# Reading a nanobody interface on a DUF4258 domain, one side chain at a time

The surface at stake here is a helix and its surroundings. On this DUF4258 domain-containing protein, the binder lies along one face of a helix, reaches the loop where that helix ends, and touches neighbouring strands. The patch is mixed: small nonpolar side chains sit between acidic ones, with a positive charge at the helix's far end.

The binder is a nanobody, a single antibody domain that meets its target mainly through three loops, CDR1, CDR2 and CDR3. Every structure and outcome below is computed, a prediction model's view of the interface rather than a lab result, and whether any of these designs really binds is unknown. Numbering is sequential along each chain.

Target sequence: MDVILTDHARFEIQRRGIEEADIVAVINRPQQRIPSLKGRTILQSKYFDKTEGKEMLLRIIGKESPKQFIVITAYKTSKVEKYWVKEAKK

Starting nanobody: QVQLVESGGGLVQAGGSLRLSCAASRSIPIVVIMGWYRQAPGKQRELVADIITLGRDRYADSVKGRFTIARDNAKNTAYLQMNSLKPEDTAVYYCNALVYSRITRKLWGQGTQVTVSS

Backbone model:
């Protein structure tokens, strides 16, 4: 699956201190895949952030097709519990 | 062009060890994922192990505890230490890398044969 970062998305990611390689890593191996509004998909993974010194969540919002993922935006957050989807019960 | 070069395969008795190496033929921009797949005759290619920049490294269940993957980022080189080898580990082992600069690109090695005799 090809990963497409627009110039706008690339600028936002750089401003937020997110490595493009980490975006590509999460898109290729997301811990969670969540459908979103307007045909968007959220790909997200927990990781240990060395700068913040704690566990964080990297969230990537984009449009997924069989051949590519177009990144609309991405951000990292310490509010892991707010966004983490818990395993569904029986 | 960037190529992946595998080495370290061969013939070994069951219970033995081998260490595979995979090196890029020249500097590559950013290696996101690096690892090995294997293919035995009549079977589909399967993941053996890989190492990723963000996330958890992966191991096939059949190799957990016996194989260890490591990466030297300065040399763009990955190593697969294979211990306690079994005849069912016999396969062609292919190095694989996912690299990124402006787009993602998958690179494959030529494959190296590993044969484990009983």
């Amino acid at each position: 699956m090809d990963v497409i970062l627009t110039d706008h998305a690339r600028f936002e990611i750089q401003r937020r201190g997110i490595e493009e390689a980490d975006i590509v890593a999460v898109i290729n191996r997301p811990q969670q895949r969540i459908p979103s509004l307007k045909g968007r998909t959220i790909l997200q993974s927990k990781y240990f952030d060395k700068t913040e010194g704690k566990e964080m969540l990297l969230r990537i919002i984009g449009k997924e097709s069989p051949k590519q993922f177009i990144v609309i935006t991405a951000y990292k957050t310490s509010k892991v519990e707010k966004y983490w989807v818990k395993e569904a019960k029986k | 062009q960037v190529q992946l070069v595998e080495s370290g395969g061969g013939l070994v008795q069951a219970g033995g060890s081998l260490r595979l190496s995979c090196a890029a033929s020249r500097s590559i921009p950013i290696v996101v994922i690096m690892g090995w797949y294997r293919q035995a005759p009549g079977k589909q290619r399967e993941l053996v192990a890989d190492i990723i920049t963000l996330g958890r490294d992966r191991y096939a269940d059949s190799v957990k505890g016996r194989f260890t993957i490591a990466r030297d980022n300065a040399k763009n080189t990955a190593y697969l230490q294979m211990n306690s080898l079994k005849p069912e580990d016999t396969a062609v082992y292919y190095c694989n890398a996912l690299v990124y600069s402006r787009i993602t690109r998958k690179l494959w090695g030529q494959g190296t044969q590993v044969t484990v005799s009983s």

In the starting model, CDR1 uses Val32 to cover the target's Ala21, Val24 and Ala25. In CDR2, Asp50 forms a salt bridge with the target's Arg29, while Leu54 rests against the target's Asp22 and Tyr47. In CDR3, Tyr100 lies over the target's Glu20 and Val24, and Leu98 meets the target's Asn28. Each step below tries one replacement on the incumbent, the best design so far.

## The CDR3 tip: Arg102 and Tyr100

The first step is Arg102 to Gly. Arg102 is only marginally in contact with the target, near Arg10, which carries the same positive charge.

In simulations of the complex with the target, the Arg102 to Gly variant is predicted to bind about as favorably as the incumbent, which stays in place. Gly102 comes only slightly near the target's Val3. Elsewhere, the binder's Thr53 gains a hydrogen bond to the target's Asp22, and Thr104 loses its packing on Val24. The likely reason for so little change is that the arginine side chain was doing little here.

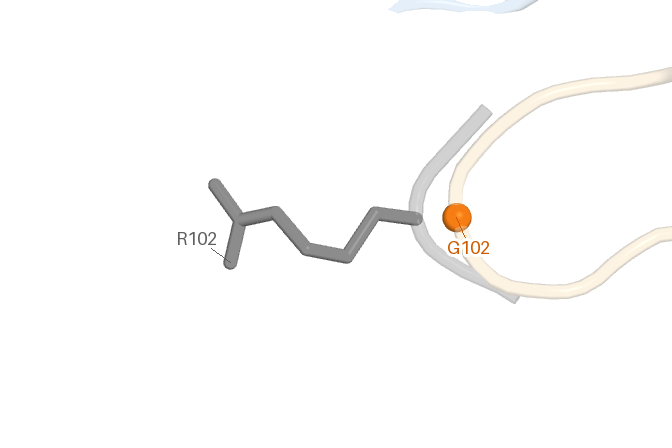
Arg102 to Gly in close-up, with the old side chain in gray and the new residue in orange; no target residue, which would be blue, is close enough to be drawn. Here and below, any dashes link polar atoms that lie close in one sampled model; only those that persist from model to model count as bonds in the text.

The next step is Tyr100 to Ser. Tyr100 hydrogen-bonds to the target's Arg10 and Glu20, and its side chain also packs against Glu20 and Val24.

As a result of Tyr100 to Ser, predicted affinity decreases, and the incumbent stays. The model does not place Ser100 with confidence, so its new contacts cannot be read. Serine is much smaller and has no aromatic ring, so it probably cannot replace the surface that tyrosine covers.

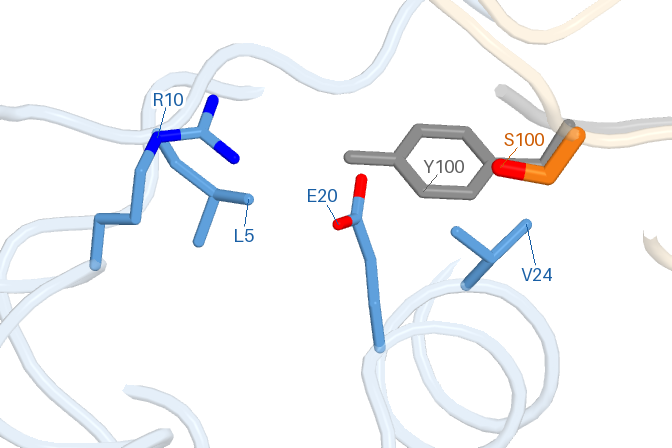
Tyr100 to Ser, shown with the target's Leu5, Arg10, Glu20 and Val24.

## CDR1 over the helix: Val32

Here the replacement is Val32 to Pro. Val32 covers three small nonpolar residues on the target's helix: Ala21, Val24 and Ala25.

Note: Val32 to Pro is expected to strengthen the complex with the target, and this variant becomes the incumbent. Pro32 still packs on Val24 and Ala25 but no longer on Ala21. Other binder residues shift too: Thr53 now hydrogen-bonds to the target's Asp22, Leu54 reaches Leu58, and Thr104 hydrogen-bonds to the backbone of Met1 while losing its packing on Val24. The contacts at position 32 do not explain the gain; proline's stiffness may help by steadying the loop.

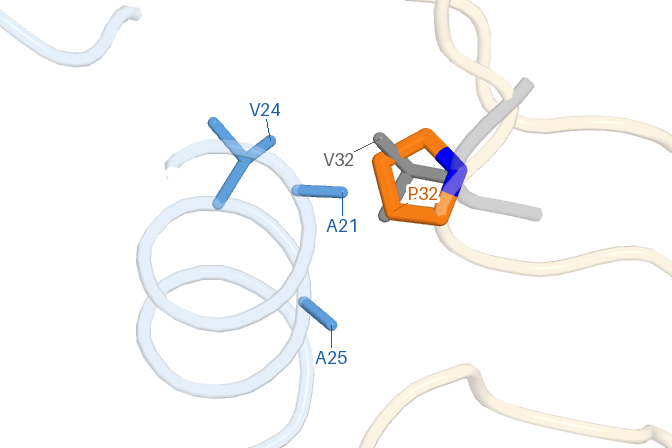
Val32 to Pro, shown with the target's Ala21, Val24 and Ala25.

## CDR3 at the start of the target chain: Thr104

Now Thr104 to Lys is tried. In the incumbent, Thr104 hydrogen-bonds to the backbone of the target's Met1 and to Asp2.

In simulations of the complex with the target, the Thr104 to Lys variant is predicted to bind less favorably than the incumbent, which is kept. Lys104 only grazes Met1, Asp2 and Asn28, and neither hydrogen bond survives. The binder's Arg56 gains hydrogen bonds to the backbone of the target's Arg29 and to Ser45, and Tyr100 gains one to the backbone of Met1. Against that, Leu54 loses Leu58 and Tyr100 loses its packing on Glu20. Lysine's long, charged chain seems to find no firm partner here, despite the acidic Asp2 nearby.

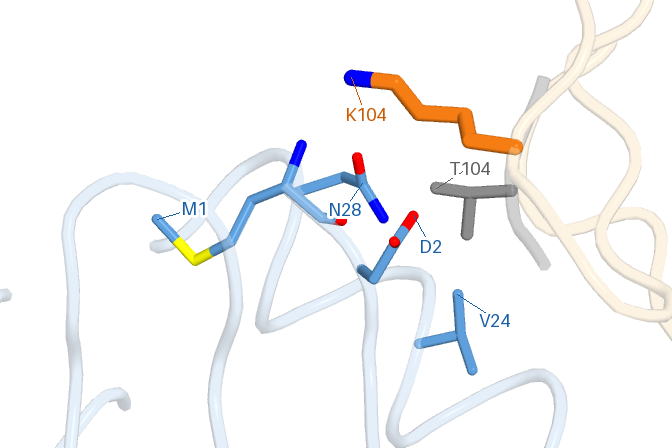
Thr104 to Lys, shown with the target's Met1, Asp2, Val24 and Asn28.

The same position is then tested with Thr104 to Arg, again starting from the threonine and its hydrogen bonds to Met1 and Asp2.

As a result of Thr104 to Arg, predicted affinity roughly holds, and the incumbent stays. Arg104 also gives up both hydrogen bonds, so their loss alone cannot account for the lysine result. Unlike lysine, though, it packs on Met1. Tyr100 gains hydrogen bonds to the backbone of Met1 and to Asn28 but loses its packing on Glu20, Leu54 loses Leu58, and the backbone hydrogen bond from Arg56 to the target's Arg29 disappears. The packing on Met1 may be part of what offsets these losses.

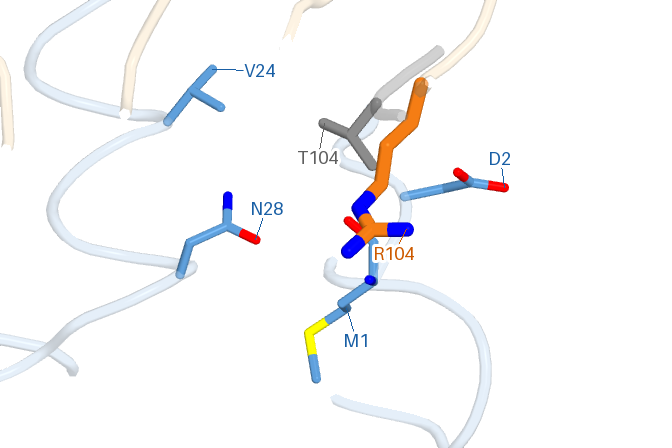
Thr104 to Arg, shown with the target's Met1, Asp2, Val24 and Asn28.

## The CDR2 tip: Leu54 and Arg56

This step is Leu54 to Tyr. Leu54 packs on the target's Asp22, Tyr47 and Leu58, a site that joins the helix to the strands.

Note: Leu54 to Tyr is expected to weaken the complex with the target by a large margin, so the incumbent stays. The model settles on no reliable position for Tyr54. Tyrosine is bulkier than leucine, and the likely trouble is that the site lacks room for it.

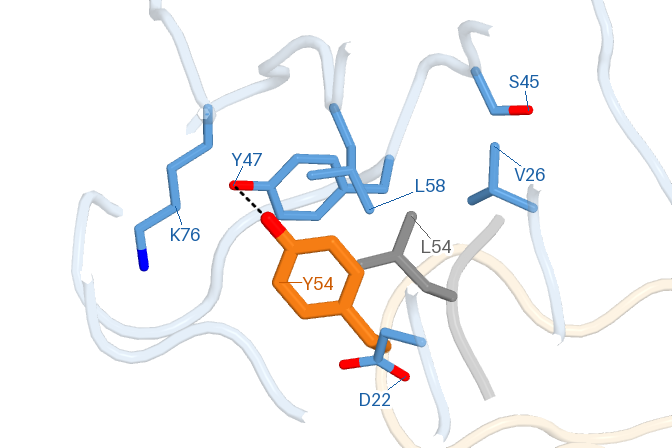
Leu54 to Tyr, shown with the target's Asp22, Val26, Ser45, Tyr47, Leu58 and Lys76.

Two positions along, the replacement is Arg56 to Val. The backbone of Arg56 hydrogen-bonds to the target's Arg29, and its side chain forms a salt bridge with the target's Glu55.

In simulations of the complex with the target, the Arg56 to Val variant is predicted to bind more favorably than the incumbent and takes its place. Val56 keeps the backbone hydrogen bond, gives up the salt bridge, and packs on the target's Gln31 and Tyr47. Leu54 loses its contact with Leu58. A compact nonpolar side chain probably suits the space beside Tyr47 better than a long charged one.

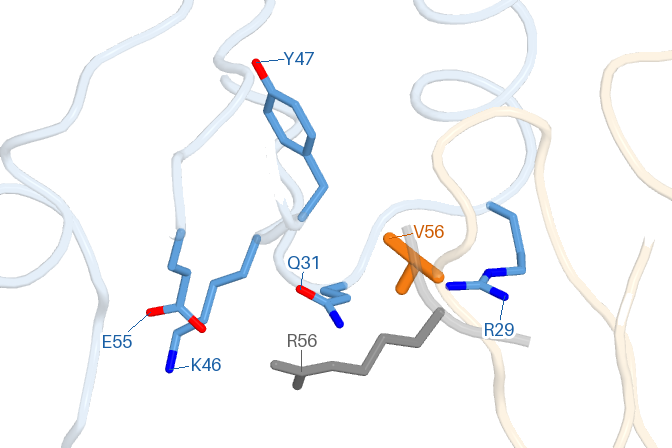
Arg56 to Val, shown with the target's Arg29, Gln31, Lys46, Tyr47 and Glu55.

Back at position 54, the step is Leu54 to Ile. In the new incumbent, Leu54 packs on the target's Asp22 and Tyr47.

As a result of Leu54 to Ile, predicted affinity decreases, and the incumbent stays. Ile54 packs on the same two residues, so the contact list does not explain the drop. The two side chains are equally large and greasy but branch at different points, which suggests that shape matters here.

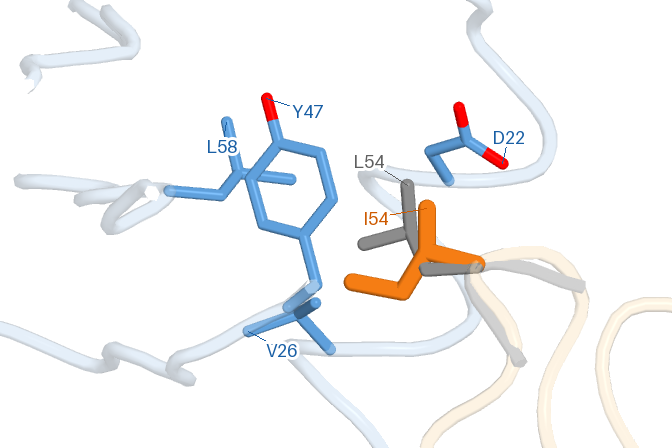
Leu54 to Ile, shown with the target's Asp22, Val26, Tyr47 and Leu58.

## The helix edge: Ile30 and Leu54

In CDR1, Ile30 is changed to Leu. Ile30 packs on the target's Ala21.

Note: Ile30 to Leu is expected to leave the complex with the target more or less unchanged, and the incumbent stays. Leu30 packs on Ala21 just as isoleucine did. With one small partner and two nonpolar side chains of equal size, there is little to separate them.

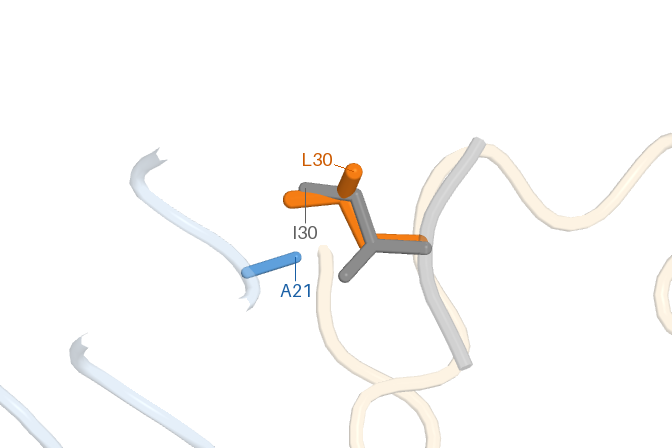
Ile30 to Leu, shown with the target's Ala21.

Next comes Leu54 to Lys, at the spot where leucine packs on the target's Asp22 and Tyr47.

In simulations of the complex with the target, the Leu54 to Lys variant is predicted to bind far less favorably than the incumbent, which stays. Yet Lys54 keeps both packing contacts and adds a salt bridge with Asp22. The contacts alone would suggest otherwise; a plausible cost is putting a charged group where a nonpolar one sat.

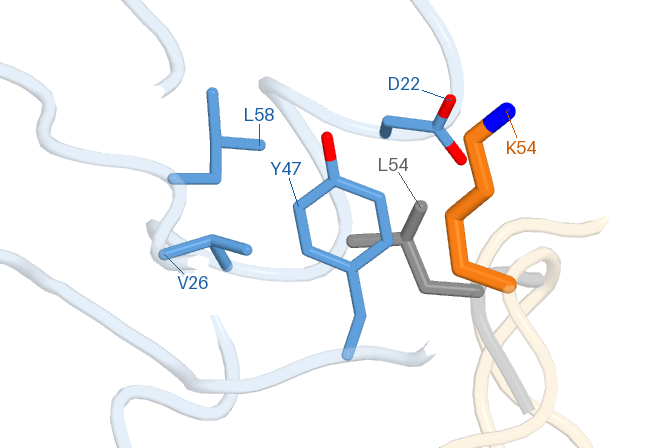
Leu54 to Lys, shown with the target's Asp22, Val26, Tyr47 and Leu58.

## The helix end: around Asn28 and Arg29

The replacement here is Ile33 to Tyr. Ile33, in CDR1, packs on the target's Ala25, Asn28 and Arg29.

As a result of Ile33 to Tyr, predicted affinity falls sharply, and the incumbent stays. Tyr33 packs only on Arg29, losing Ala25 and Asn28. The larger aromatic side chain probably does not fit where isoleucine did.

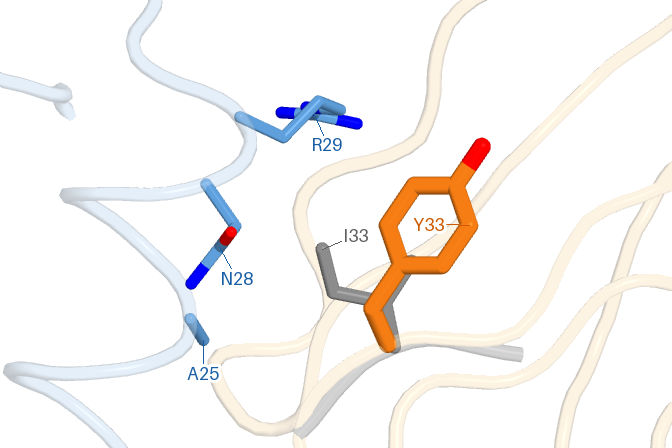
Ile33 to Tyr, shown with the target's Ala25, Asn28 and Arg29.

In CDR3, Leu98 is changed to Val. Leu98 packs on the target's Asn28.

Note: Leu98 to Val is expected to weaken the complex with the target, and the incumbent stays. Val98 holds no steady contact with the target, and Thr104 loses its hydrogen bond to Asp2. Valine is shorter, so it may simply fall short of Asn28.

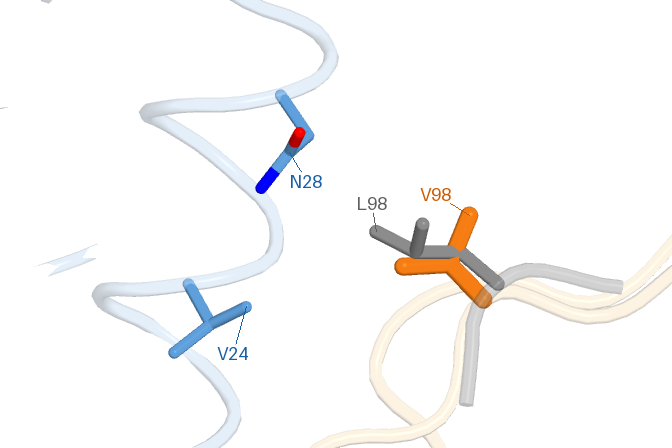
Leu98 to Val, shown with the target's Val24 and Asn28.

Asp50 to Glu comes next, swapping one acidic residue for another. Asp50 forms a salt bridge with the target's Arg29.

In simulations of the complex with the target, the Asp50 to Glu variant is predicted to bind far less favorably than the incumbent, which stays. Glu50 keeps the salt bridge and even packs on Arg29. Around it, however, Ile33 loses Asn28, Val56 loses its backbone hydrogen bond to Arg29, and Arg58 loses its packing on Arg29. Glutamate's longer side chain may disturb these neighbours.

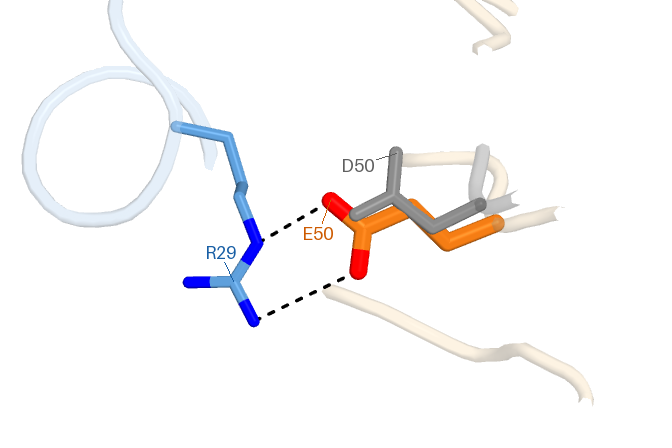
Asp50 to Glu, shown with the target's Arg29.

Position 33 returns with Ile33 to Thr. The isoleucine again starts out packed on the target's Ala25, Asn28 and Arg29.

As a result of Ile33 to Thr, predicted affinity drops steeply, and the incumbent stays. Thr33 makes only faint contact with Ala25. The binder's Tyr37 gains a hydrogen bond to Arg29, but Lys106 now sits near that same positive charge. Ile52 loses its packing on Arg29, and the backbone hydrogen bonds from Val56 to Arg29 and from Thr104 to Asp2 are lost. Threonine is smaller and more polar, and probably fills the nonpolar site poorly.

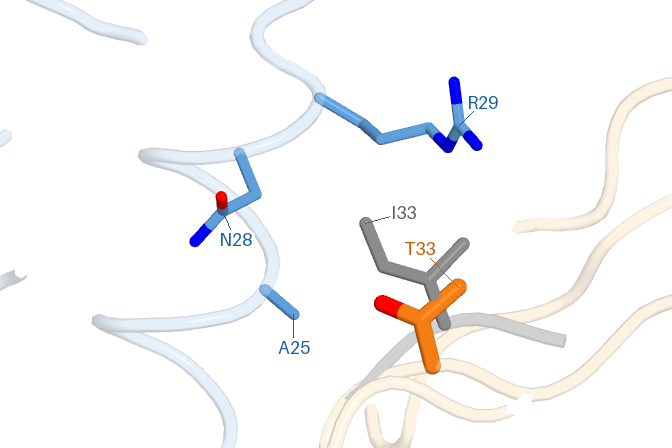
Ile33 to Thr, shown with the target's Ala25, Asn28 and Arg29.

Arg58 to Gln is the next replacement. Arg58 packs on the target's Arg29 even though both are positively charged.

Note: Arg58 to Gln is expected to leave the complex with the target roughly unchanged, and the incumbent stays. Gln58 still packs on Arg29, now without the like charge. That repulsion was perhaps too mild to matter much.

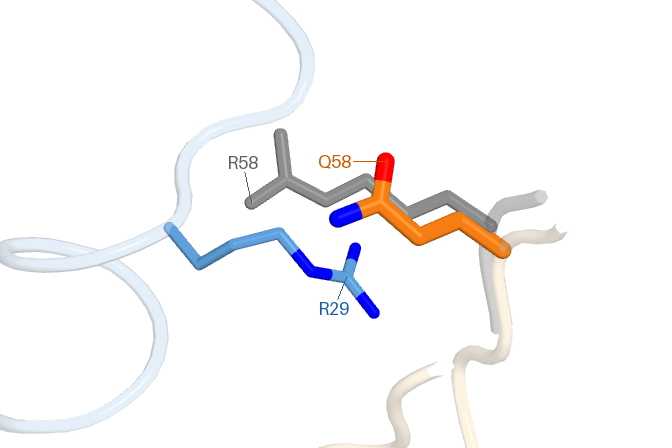
Arg58 to Gln, shown with the target's Arg29.

Then comes Val56 to Leu. Val56 packs on the target's Gln31 and Tyr47, and its backbone hydrogen-bonds to Arg29.

In simulations of the complex with the target, the Val56 to Leu variant is predicted to bind less favorably than the incumbent, which stays. Leu56 packs only on Gln31; Tyr47 and the backbone hydrogen bond are both lost. Leucine is also nonpolar, so its extra size is the likelier problem.

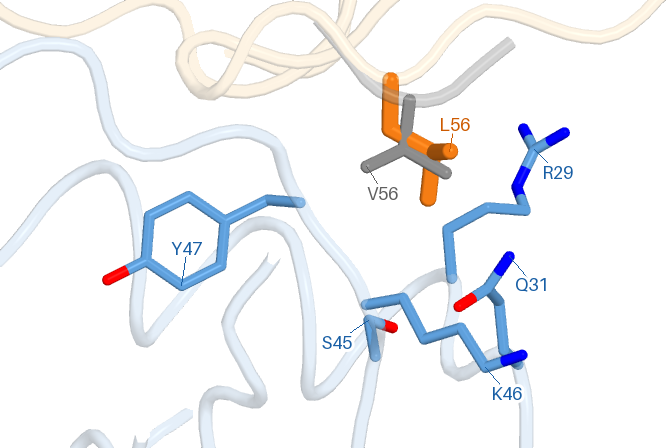
Val56 to Leu, shown with the target's Arg29, Gln31, Ser45, Lys46 and Tyr47.

## The best design and what this target wants

The best design carries two replacements, Val32 to Pro and Arg56 to Val, and its complex is predicted to be far more favorable than the starting one.

Best nanobody: QVQLVESGGGLVQAGGSLRLSCAASRSIPIVPIMGWYRQAPGKQRELVADIITLGVDRYADSVKGRFTIARDNAKNTAYLQMNSLKPEDTAVYYCNALVYSRITRKLWGQGTQVTVSS

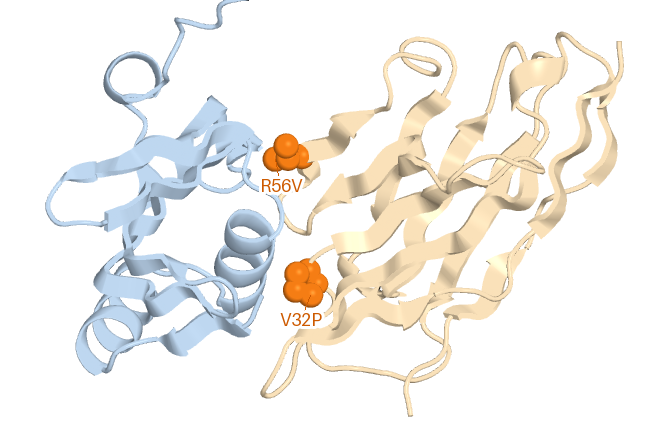
The whole complex of the best design, with the target in pale blue, the binder in pale orange, and the side chains that differ from the start as orange spheres.

The predictions favor a binder that fits nonpolar side chains of the right size against the helix and the strand beside it. Position 33 wants isoleucine, over the target's Ala25, Asn28 and Arg29; both a larger aromatic and a smaller polar residue are predicted to cost a great deal. Position 54 wants leucine, against Asp22 and Tyr47. Isoleucine is predicted to be worse there, and tyrosine and lysine far worse, so an added salt bridge is no substitute for the right side chain.

Position 56 favors compact valine over both arginine and leucine. Position 32 favors proline over valine, though the contacts do not show why. At position 98, leucine reaches Asn28 where valine does not.

Charge and polarity matter at particular points. Position 50 wants aspartate facing the target's Arg29, and glutamate is not an equal swap even though it keeps the salt bridge. Position 100 favors tyrosine over serine, beside Glu20 and Val24. Position 104 accepts threonine or arginine near Met1 and Asp2, but lysine is predicted to be worse.

Other positions look forgiving: leucine at 30, glutamine at 58 and, in the starting design, glycine at 102 all leave the prediction about where it was. The things to avoid are an aromatic ring at 33 or 54, a positive charge at 54, and any assumption that similar residues are interchangeable, or that one more contact means a better predicted binder.